The target was a histidine phosphatase family protein from Bacteroidota, possibly a single domain of it: MKKLYLIRHAKSSWDDPSLDDFDRPLNGRGKRDAPFMAELLAARKFGPDALVSSPAKRAITTARHFADAFGVERSSIIQERGIYEASAGELLDIINDFTDDWQTVLFFGHNPAFTMLANLFTTSYIGNIPTCGIVGIELSVGRWRELERGGGRVVEFHFPKQHFPG

The starting design was an 86-residue minibinder: MPIDVERYPPFEEVVRQIRSLVGDRVPEEDIRRLARDFLRYNLERFGEAVLDARGFFDDEVIGSVIHARRDRHPGAPLVLAALARR

Backbone model:
Amino acid sequence: MKKLYLIRHAKSSWDDPSLDDFDRPLNGRGKRDAPFMAELLAARKFGPDALVSSPAKRAITTARHFADAFGVERSSIIQERGIYEASAGELLDIINDFTDDWQTVLFFGHNPAFTMLANLFTTSYIGNIPTCGIVGIELSVGRWRELERGGGRVVEFHFPKQHFPG
Amino acid sequence: MPIDVERYPPFEEVVRQIRSLVGDRVPEEDIRRLARDFLRYNLERFGEAVLDARGFFDDEVIGSVIHARRDRHPGAPLVLAALARR
Repeated sequence: MKKLYLIRHAKSSWDDPSLDDFDRPLNGRGKRDAPFMAELLAARKFGPDALVSSPAKRAITTARHFADAFGVERSSIIQERGIYEASAGELLDIINDFTDDWQTVLFFGHNPAFTMLANLFTTSYIGNIPTCGIVGIELSVGRWRELERGGGRVVEFHFPKQHFPG
Repeated sequence: MPIDVERYPPFEEVVRQIRSLVGDRVPEEDIRRLARDFLRYNLERFGEAVLDARGFFDDEVIGSVIHARRDRHPGAPLVLAALARR
């Protein structure tokens, strides 16, 4: 059964206003949350076949923490420019092109599109995927190209504030 | 006919979020202009589903759009400075 993890990038920094949005790094909270959430997911004792990330600094940096937690080389992360500023439909087009050799994929990107995409696969409305939130989706179809609205089911949803009450 | 985003519930939600960041340091009319331009950007990019959104637009999403368009709004530097303190 194919599984897709939607992972929104961890919290970014606004400290340097001269940076373009693409280049904004993680902030202190994001640097705490990314390795923590990566280890939480890695404790599920599975091996992802691919990590596919937006190349925006905040997303690829988050993806690198997940690579470390899973024992995967950072250089093997596939950077897909099309994820940056993508609509949910454009994200589906990207997912439809994944090789069927991949059974489990970690997919790193941005809101609002990631929240909109997750809602295609759930009857329990997700109001927001917080930064560094993780949505696990089981595909009900055998091939990535067959994935469309209703072709999968949200089976897990984790986010940093579940672990840091405040 | 362009959609009047100000008539949809997410507009006032975004206004409240920006106001919570800047308070009275930015005139209300500029806060509302930022919220309008933010929501129009999202409508154009992601489609009409954003007009039914509830809670989609946290500080990170609002900040990203305001940052990318910061040269267009005199209140944008104050919003970004407030985000930096969080």

The site on the target included a loop bearing Trp14, a polar region around Arg8, Ser12, Asp21 and Arg24, and a largely nonpolar patch around Pro112 and Met116, with Glu85 nearby. The binder met it with helices 2 to 5 and the loop between helices 3 and 4.

All structures and binding changes here were computed, and none was measured in the lab. Each mutant was built on the best binder so far, called the template, and compared with it.

The first mutant combined Tyr41Trp, Val61Ile and Leu83Met. In the starting design, Tyr41 grazed the target's Glu85, Val61 rested on its Asn111, and Leu83 lay against its Trp14. The predicted hold on the target was looser. Trp41 settled against Glu85, Ile61 reached Pro112 as well as Asn111, and Met83 stayed on Trp14. However, the binder's Phe56 lost a backbone hydrogen bond to the target's Gly127. The added bulk may have shifted the fit, though no single mutation could be blamed.

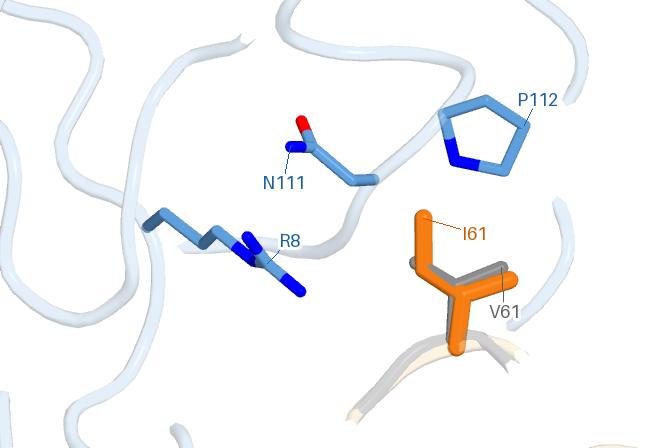
Val61Ile beside the target's Arg8, Asn111 and Pro112, with the old side chain in gray, the new one in orange and target residues in blue. Here and below, any dashes link polar atoms that lie close in one sampled model; some don't hold up in repeat predictions, and the text doesn't count them.

Gly63Asp placed a charged side chain on helix 4, where glycine had only brushed the target's Trp14. Predicted recognition of the target was far poorer than in the template. The mutant could not be placed on the target with confidence, so its contacts were unknown. Plausibly, there was little room for a side chain beside the tryptophan ring.

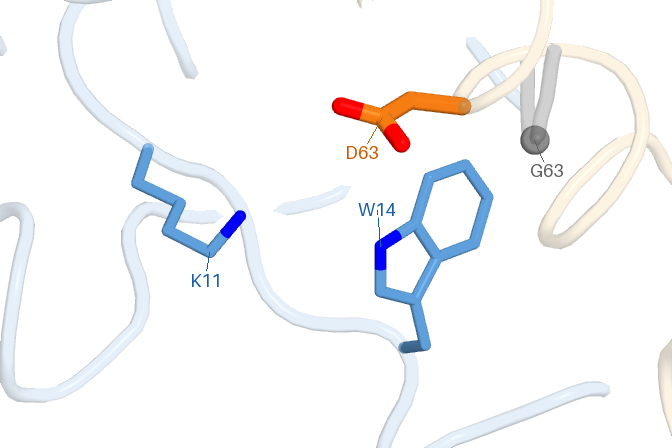
Gly63Asp, laid onto the template's pose, with the target's Lys11 and Trp14.

Tyr41Gly, Phe46Val and Leu80Gln came together. Tyr41 had been at the edge of the target's Glu85, Phe46 covered its Ala86, Ser87, Pro112, Ala113 and Met116, and Leu80 leaned on its Trp14. Modelled in complex, this mutant seemed a much weaker binder. Gly41 made no steady contact, Val46 kept only Ser87 and Met116, and Gln80 just skimmed Trp14 and Pro17. Losing nonpolar surface in several places at once probably contributed.

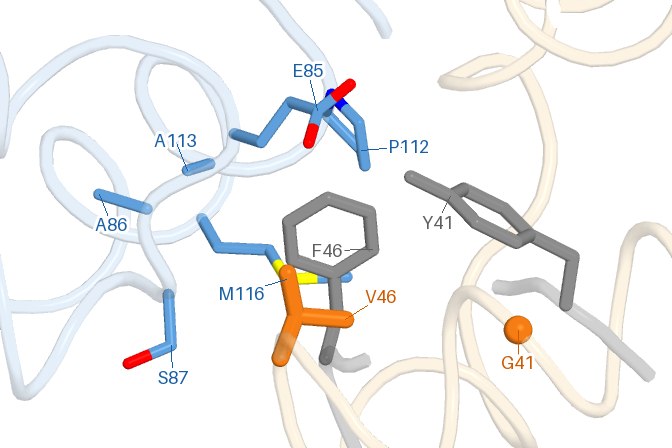
Phe46Val and Tyr41Gly, with the target's Glu85, Ala86, Ser87, Pro112, Ala113 and Met116.

Another mutant carried Arg45Trp, Phe56Ala and Arg70Trp. Arg45 had lain against the target's Glu85, Phe56 spread over its Thr115, Met116, Tyr125 and Gly127, and Arg70 lightly touched its Pro17 to Leu19. Binding was expected to be much weaker than the template's. Trp45 hydrogen-bonded to the backbone of Glu85, and Trp70 found no lasting partner. Ala56 touched Pro112 and Thr115 and kept the backbone bond to Gly127, but no longer reached Met116 or Tyr125. The cost could not be divided among the three mutations.

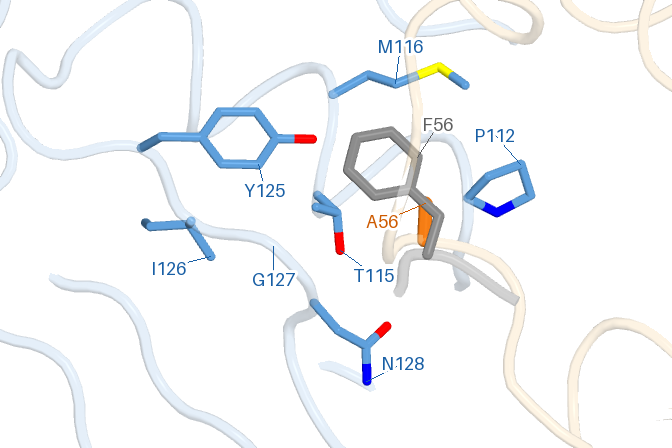
Phe56Ala, with the target's Pro112, Thr115, Met116 and Tyr125 to Asn128.

Gly55Asp, Phe56Val and His67Leu altered the binder's loop and helix 4. Gly55 had grazed the target's Gly127 and Asn128, and Phe56 made the contacts just described. His67 sat against the target's Trp14, Asp20 and Arg24 and hydrogen-bonded to the backbone of its Leu19. With the template as the baseline, the trio raised predicted affinity, and this mutant became the new template.

Asp55 rested on Gly127, Val56 moved to Pro112 and Thr115, and Leu67 lay against Trp14, Asp21 and Arg24. The binder's Val50 also gained contact with Pro112, while its Phe57 lost it. Leucine beside an aromatic ring and valine against proline are both reasonable nonpolar pairings, but none of the mutations was tried alone. Notably, the gain came despite the loss of hydrogen bonds to the target's Gly127, Leu19 and Asn128.

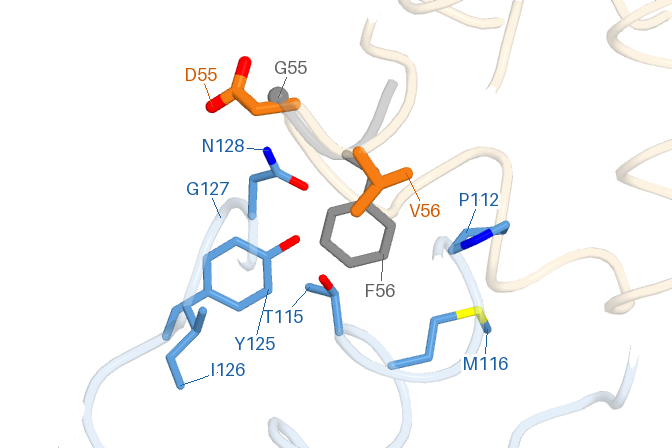
Phe56Val and Gly55Asp, with the target's Pro112, Thr115, Met116 and Tyr125 to Asn128.

Glu60Asn shortened and neutralized a residue on helix 4. Glu60 had formed a salt bridge with the target's Arg24, hydrogen-bonded to the side chain and backbone of its Ser12, and touched its Lys11 and Thr131. The modelled grip on the target loosened. Asn60 retained only the bond to the Ser12 side chain. Glutamate's reach and charge both seemed useful in this basic region.

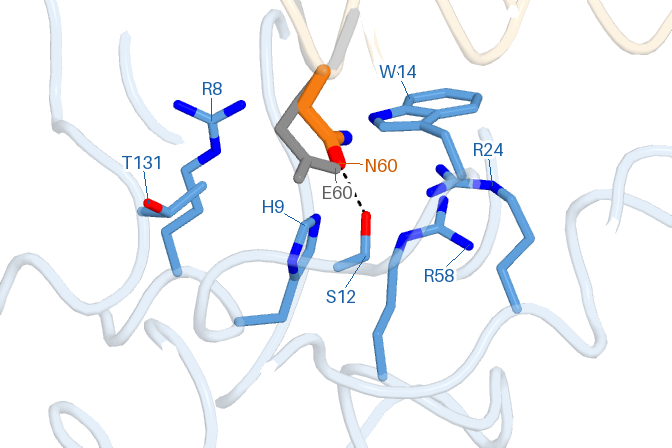
Glu60Asn, with target residues including Arg8, Ser12, Arg24 and Thr131.

Gly63Leu tried a nonpolar side chain at the glycine bordering the target's Trp14. Computed recognition fell far below the template's. Leu63 did pack against Trp14, but the binder's Leu80, Leu83 and Ala84 all lost contact with it. The leucine apparently took up space that helix 5 needed to close on the ring. Since aspartate had also fared badly, size was the likelier problem at this position than charge.

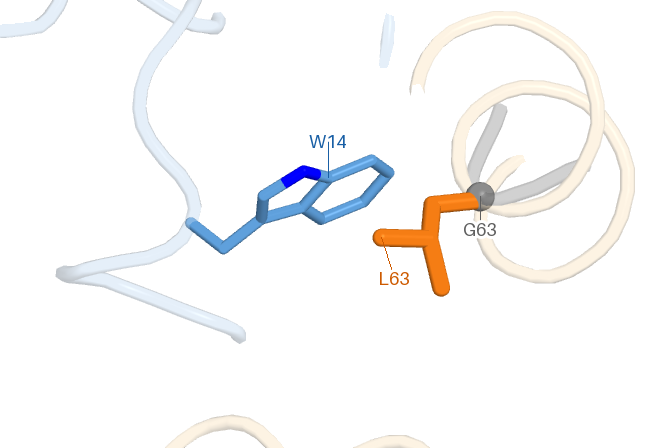
Gly63Leu beside the target's Trp14.

Phe46Asn replaced the ring that, in this template, lay across the target's Ala86, Ser87, Pro112 and Ala113. In the model, the mutant looked like a weaker binder. Asn46 touched only Met116, and the binder's Val50 came away from Pro112. A small polar amide was probably a poor cover for this mostly nonpolar surface, and as a lone mutation it pointed directly to the value of Phe46.

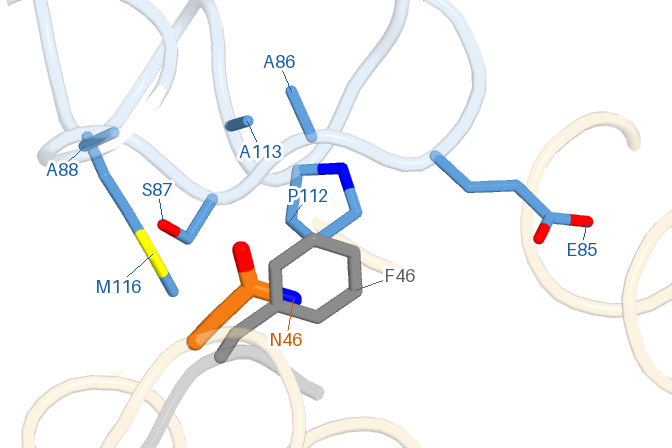
Phe46Asn, with the target's Glu85 to Ala88, Pro112, Ala113 and Met116.

Asp58Trp changed the loop residue that formed a salt bridge with the target's Arg8. Predicted binding was much weaker than the template's. Trp58 made no steady contact, and the disturbance spread: the binder's Val50 and Val56 both left the target's Pro112, and Val56 also left its Thr115. The aspartate may have helped position the loop in addition to pairing with the arginine.

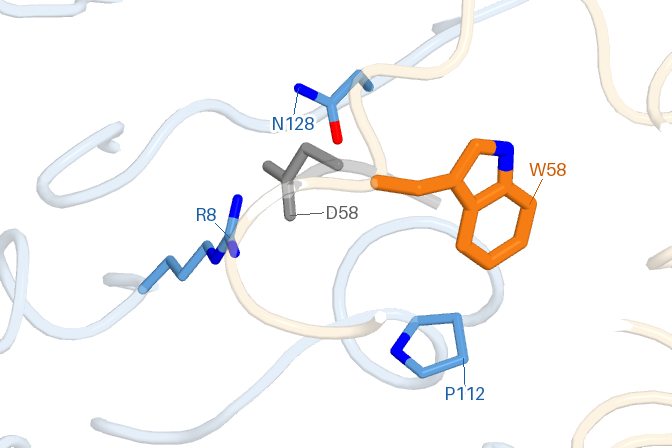
Asp58Trp, with the target's Arg8, Pro112 and Asn128.

Arg54Trp, Glu60Gln and Leu80Val were made together. Arg54 had no consistent partner, Glu60 engaged the target's Ser12 and Arg24, and Leu80 rested on its Trp14. The combination lowered computed affinity relative to the template. Trp54 also went without a partner, and Val80 slid from Trp14 to Pro17. Gln60 kept the hydrogen bonds to Ser12 but could not form the salt bridge with Arg24. That fitted a role for the negative charge, although the lost packing on Trp14 could also have mattered.

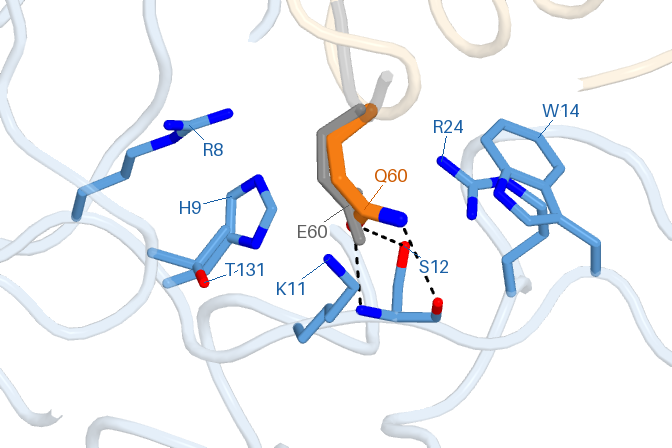
Glu60Gln, with target residues including Lys11, Ser12, Arg24 and Thr131.

The next mutant held Tyr41Glu, Arg45Lys and Asp58Asn. In the current template, Tyr41 hydrogen-bonded to the target's Glu85, Arg45 bonded to that residue's backbone and formed a salt bridge with the target's Glu90, and Asp58 paired with its Arg8. The predicted hold was far looser. Glu41 had no stable contact, Lys45 paired with Glu85 instead of Glu90, and Asn58 only grazed Arg8 and Asn128. Even the conservative swaps broke the original charge pairs, and a new acid near Glu85 may have added to the cost.

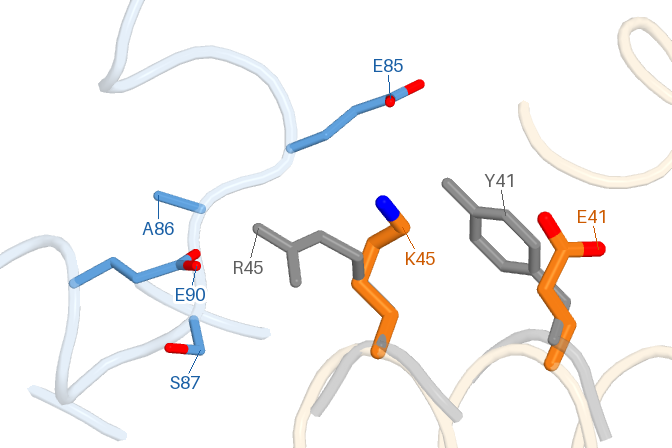
Arg45Lys and Tyr41Glu, with the target's Glu85, Ala86, Ser87 and Glu90.

Phe46Trp, Asp58Glu and Leu80Glu involved three separate parts of the interface. Phe46 had covered the patch around the target's Pro112, Asp58 paired with its Arg8, and Leu80 lay on its Trp14. Predicted recognition was much poorer than in the template. No reliable bound arrangement emerged, so contacts could not explain the result. A larger ring, a longer acid or a charge beside Trp14 could each have been responsible.

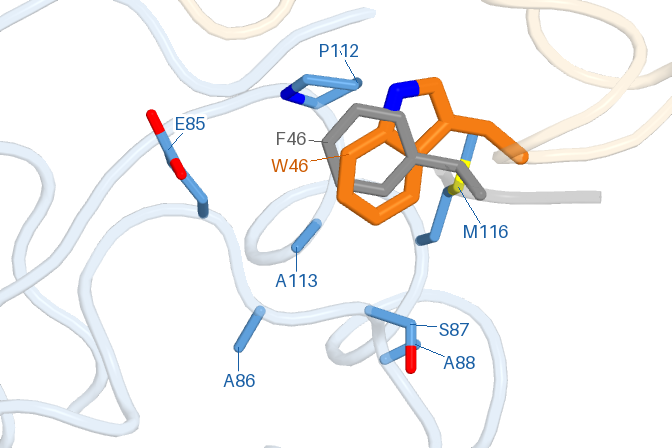
Phe46Trp, with the target's Glu85 to Ala88, Pro112, Ala113 and Met116.

Arg45Glu reversed the charge of the helix 2 residue that reached the target's Glu90 and the backbone of its Glu85. The modelled mutant appeared to bind more weakly. Glu45 lost those interactions and sat close to the like charge of Glu85, which suggested that this acidic edge suited a positive partner. The binder's Val56 regained the backbone bond to the target's Gly127, evidently without making up the loss.

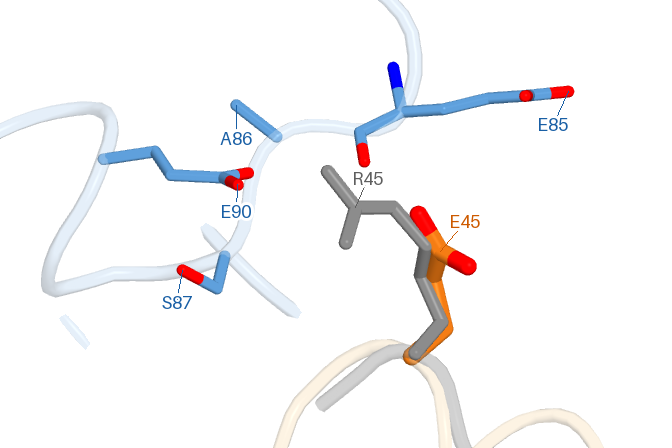
Arg45Glu, with the target's Glu85, Ala86, Ser87 and Glu90.

Phe46Ile, Arg54Trp and Ser64Lys followed. Phe46 had spanned the target's Ala86, Ser87, Pro112 and Ala113, Arg54 lacked a steady contact, and Ser64 hydrogen-bonded to the target's Asp21 and Arg24. Binding was expected to fall well short of the template's. Ile46 reached only Pro112 and Met116, and Trp54 again stayed unengaged. Lys64 formed a salt bridge with Glu85, but gave up the serine's hydrogen bonds and came near the target's positive Arg58. Either the reduced cover at position 46 or the long, charged residue at position 64 could have hurt.

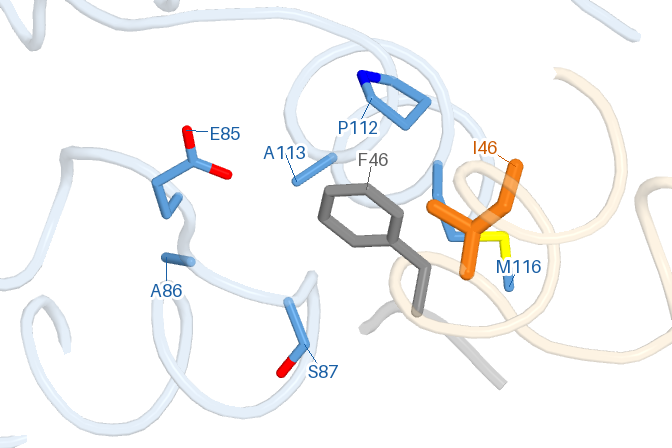
Phe46Ile, with the target's Glu85, Ala86, Ser87, Pro112, Ala113 and Met116.

Ala53Met lengthened a loop residue that had only skimmed the target's Tyr125. It raised predicted affinity above the baseline, and the mutant became the template. Met53 packed against the target's Thr115 and Met116, and the binder's Val56 added a contact with the target's Asn111. The flexible, nonpolar side chain probably covered surface left open when Phe56 became valine, and it did so without costing contacts elsewhere.

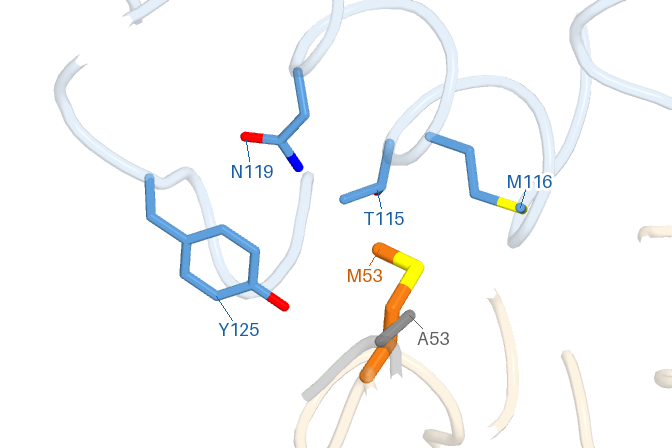
Ala53Met, with the target's Thr115, Met116, Asn119 and Tyr125.

Glu60Lys reversed the charge of a residue that touched the target's His9, Lys11 and Thr131 and bonded to its Ser12 and Arg24. The computed hold on the target was far looser. Lys60 lay against Lys11 and Trp14, with the salt bridge and hydrogen bonds gone. Repulsion from Lys11 likely explained why this loss was large, whereas neutral asparagine had caused a more moderate one in the previous template.

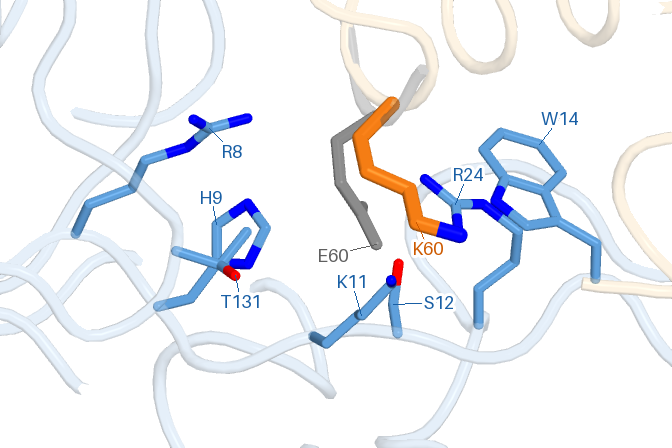
Glu60Lys, with target residues including His9, Lys11, Ser12, Trp14, Arg24 and Thr131.

The best design overall carried Ala53Met, Gly55Asp, Phe56Val and His67Leu, and was predicted to bind better than the start, with a confidently modelled interface: MPIDVERYPPFEEVVRQIRSLVGDRVPEEDIRRLARDFLRYNLERFGEAVLDMRDVFDDEVIGSVILARRDRHPGAPLVLAALARR

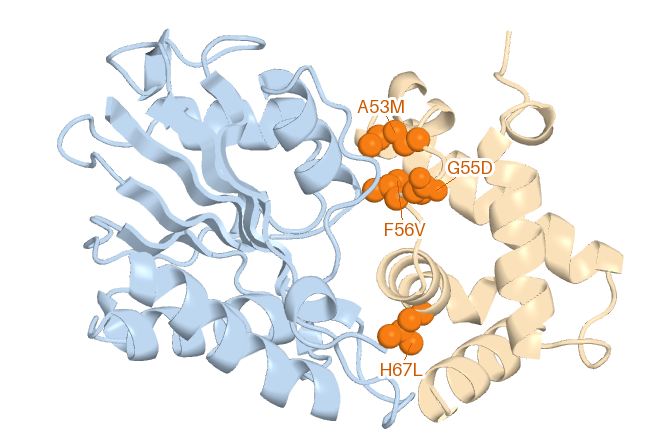
The final complex, with the target in pale blue, the binder in pale orange and side chains that differ from the start as orange spheres.

For this target, the predictions favored nonpolar cover in two places. Over the surface around the target's Pro112, Thr115 and Met116, the best binder used Phe46, Val50, Met53 and Val56, with the clearest evidence for phenylalanine at position 46 and methionine at 53. Around the target's Trp14 it used Leu67, Leu80, Leu83 and Ala84, with glycine at position 63 apparently leaving room for the ring.

The predictions also favored matched polar partners: the binder's Asp58 for the target's Arg8, Glu60 for its Ser12 and Arg24, and Arg45 for its acidic Glu85 and Glu90. A small hydrogen-bonding residue at position 64 seemed to suit the target's Asp21 and Arg24, though that was never tested alone. They argued against adding bulk at position 63, putting a small polar residue at 46, removing the acids at 58 and 60, and facing the target's Lys11 or Glu85 with a like charge.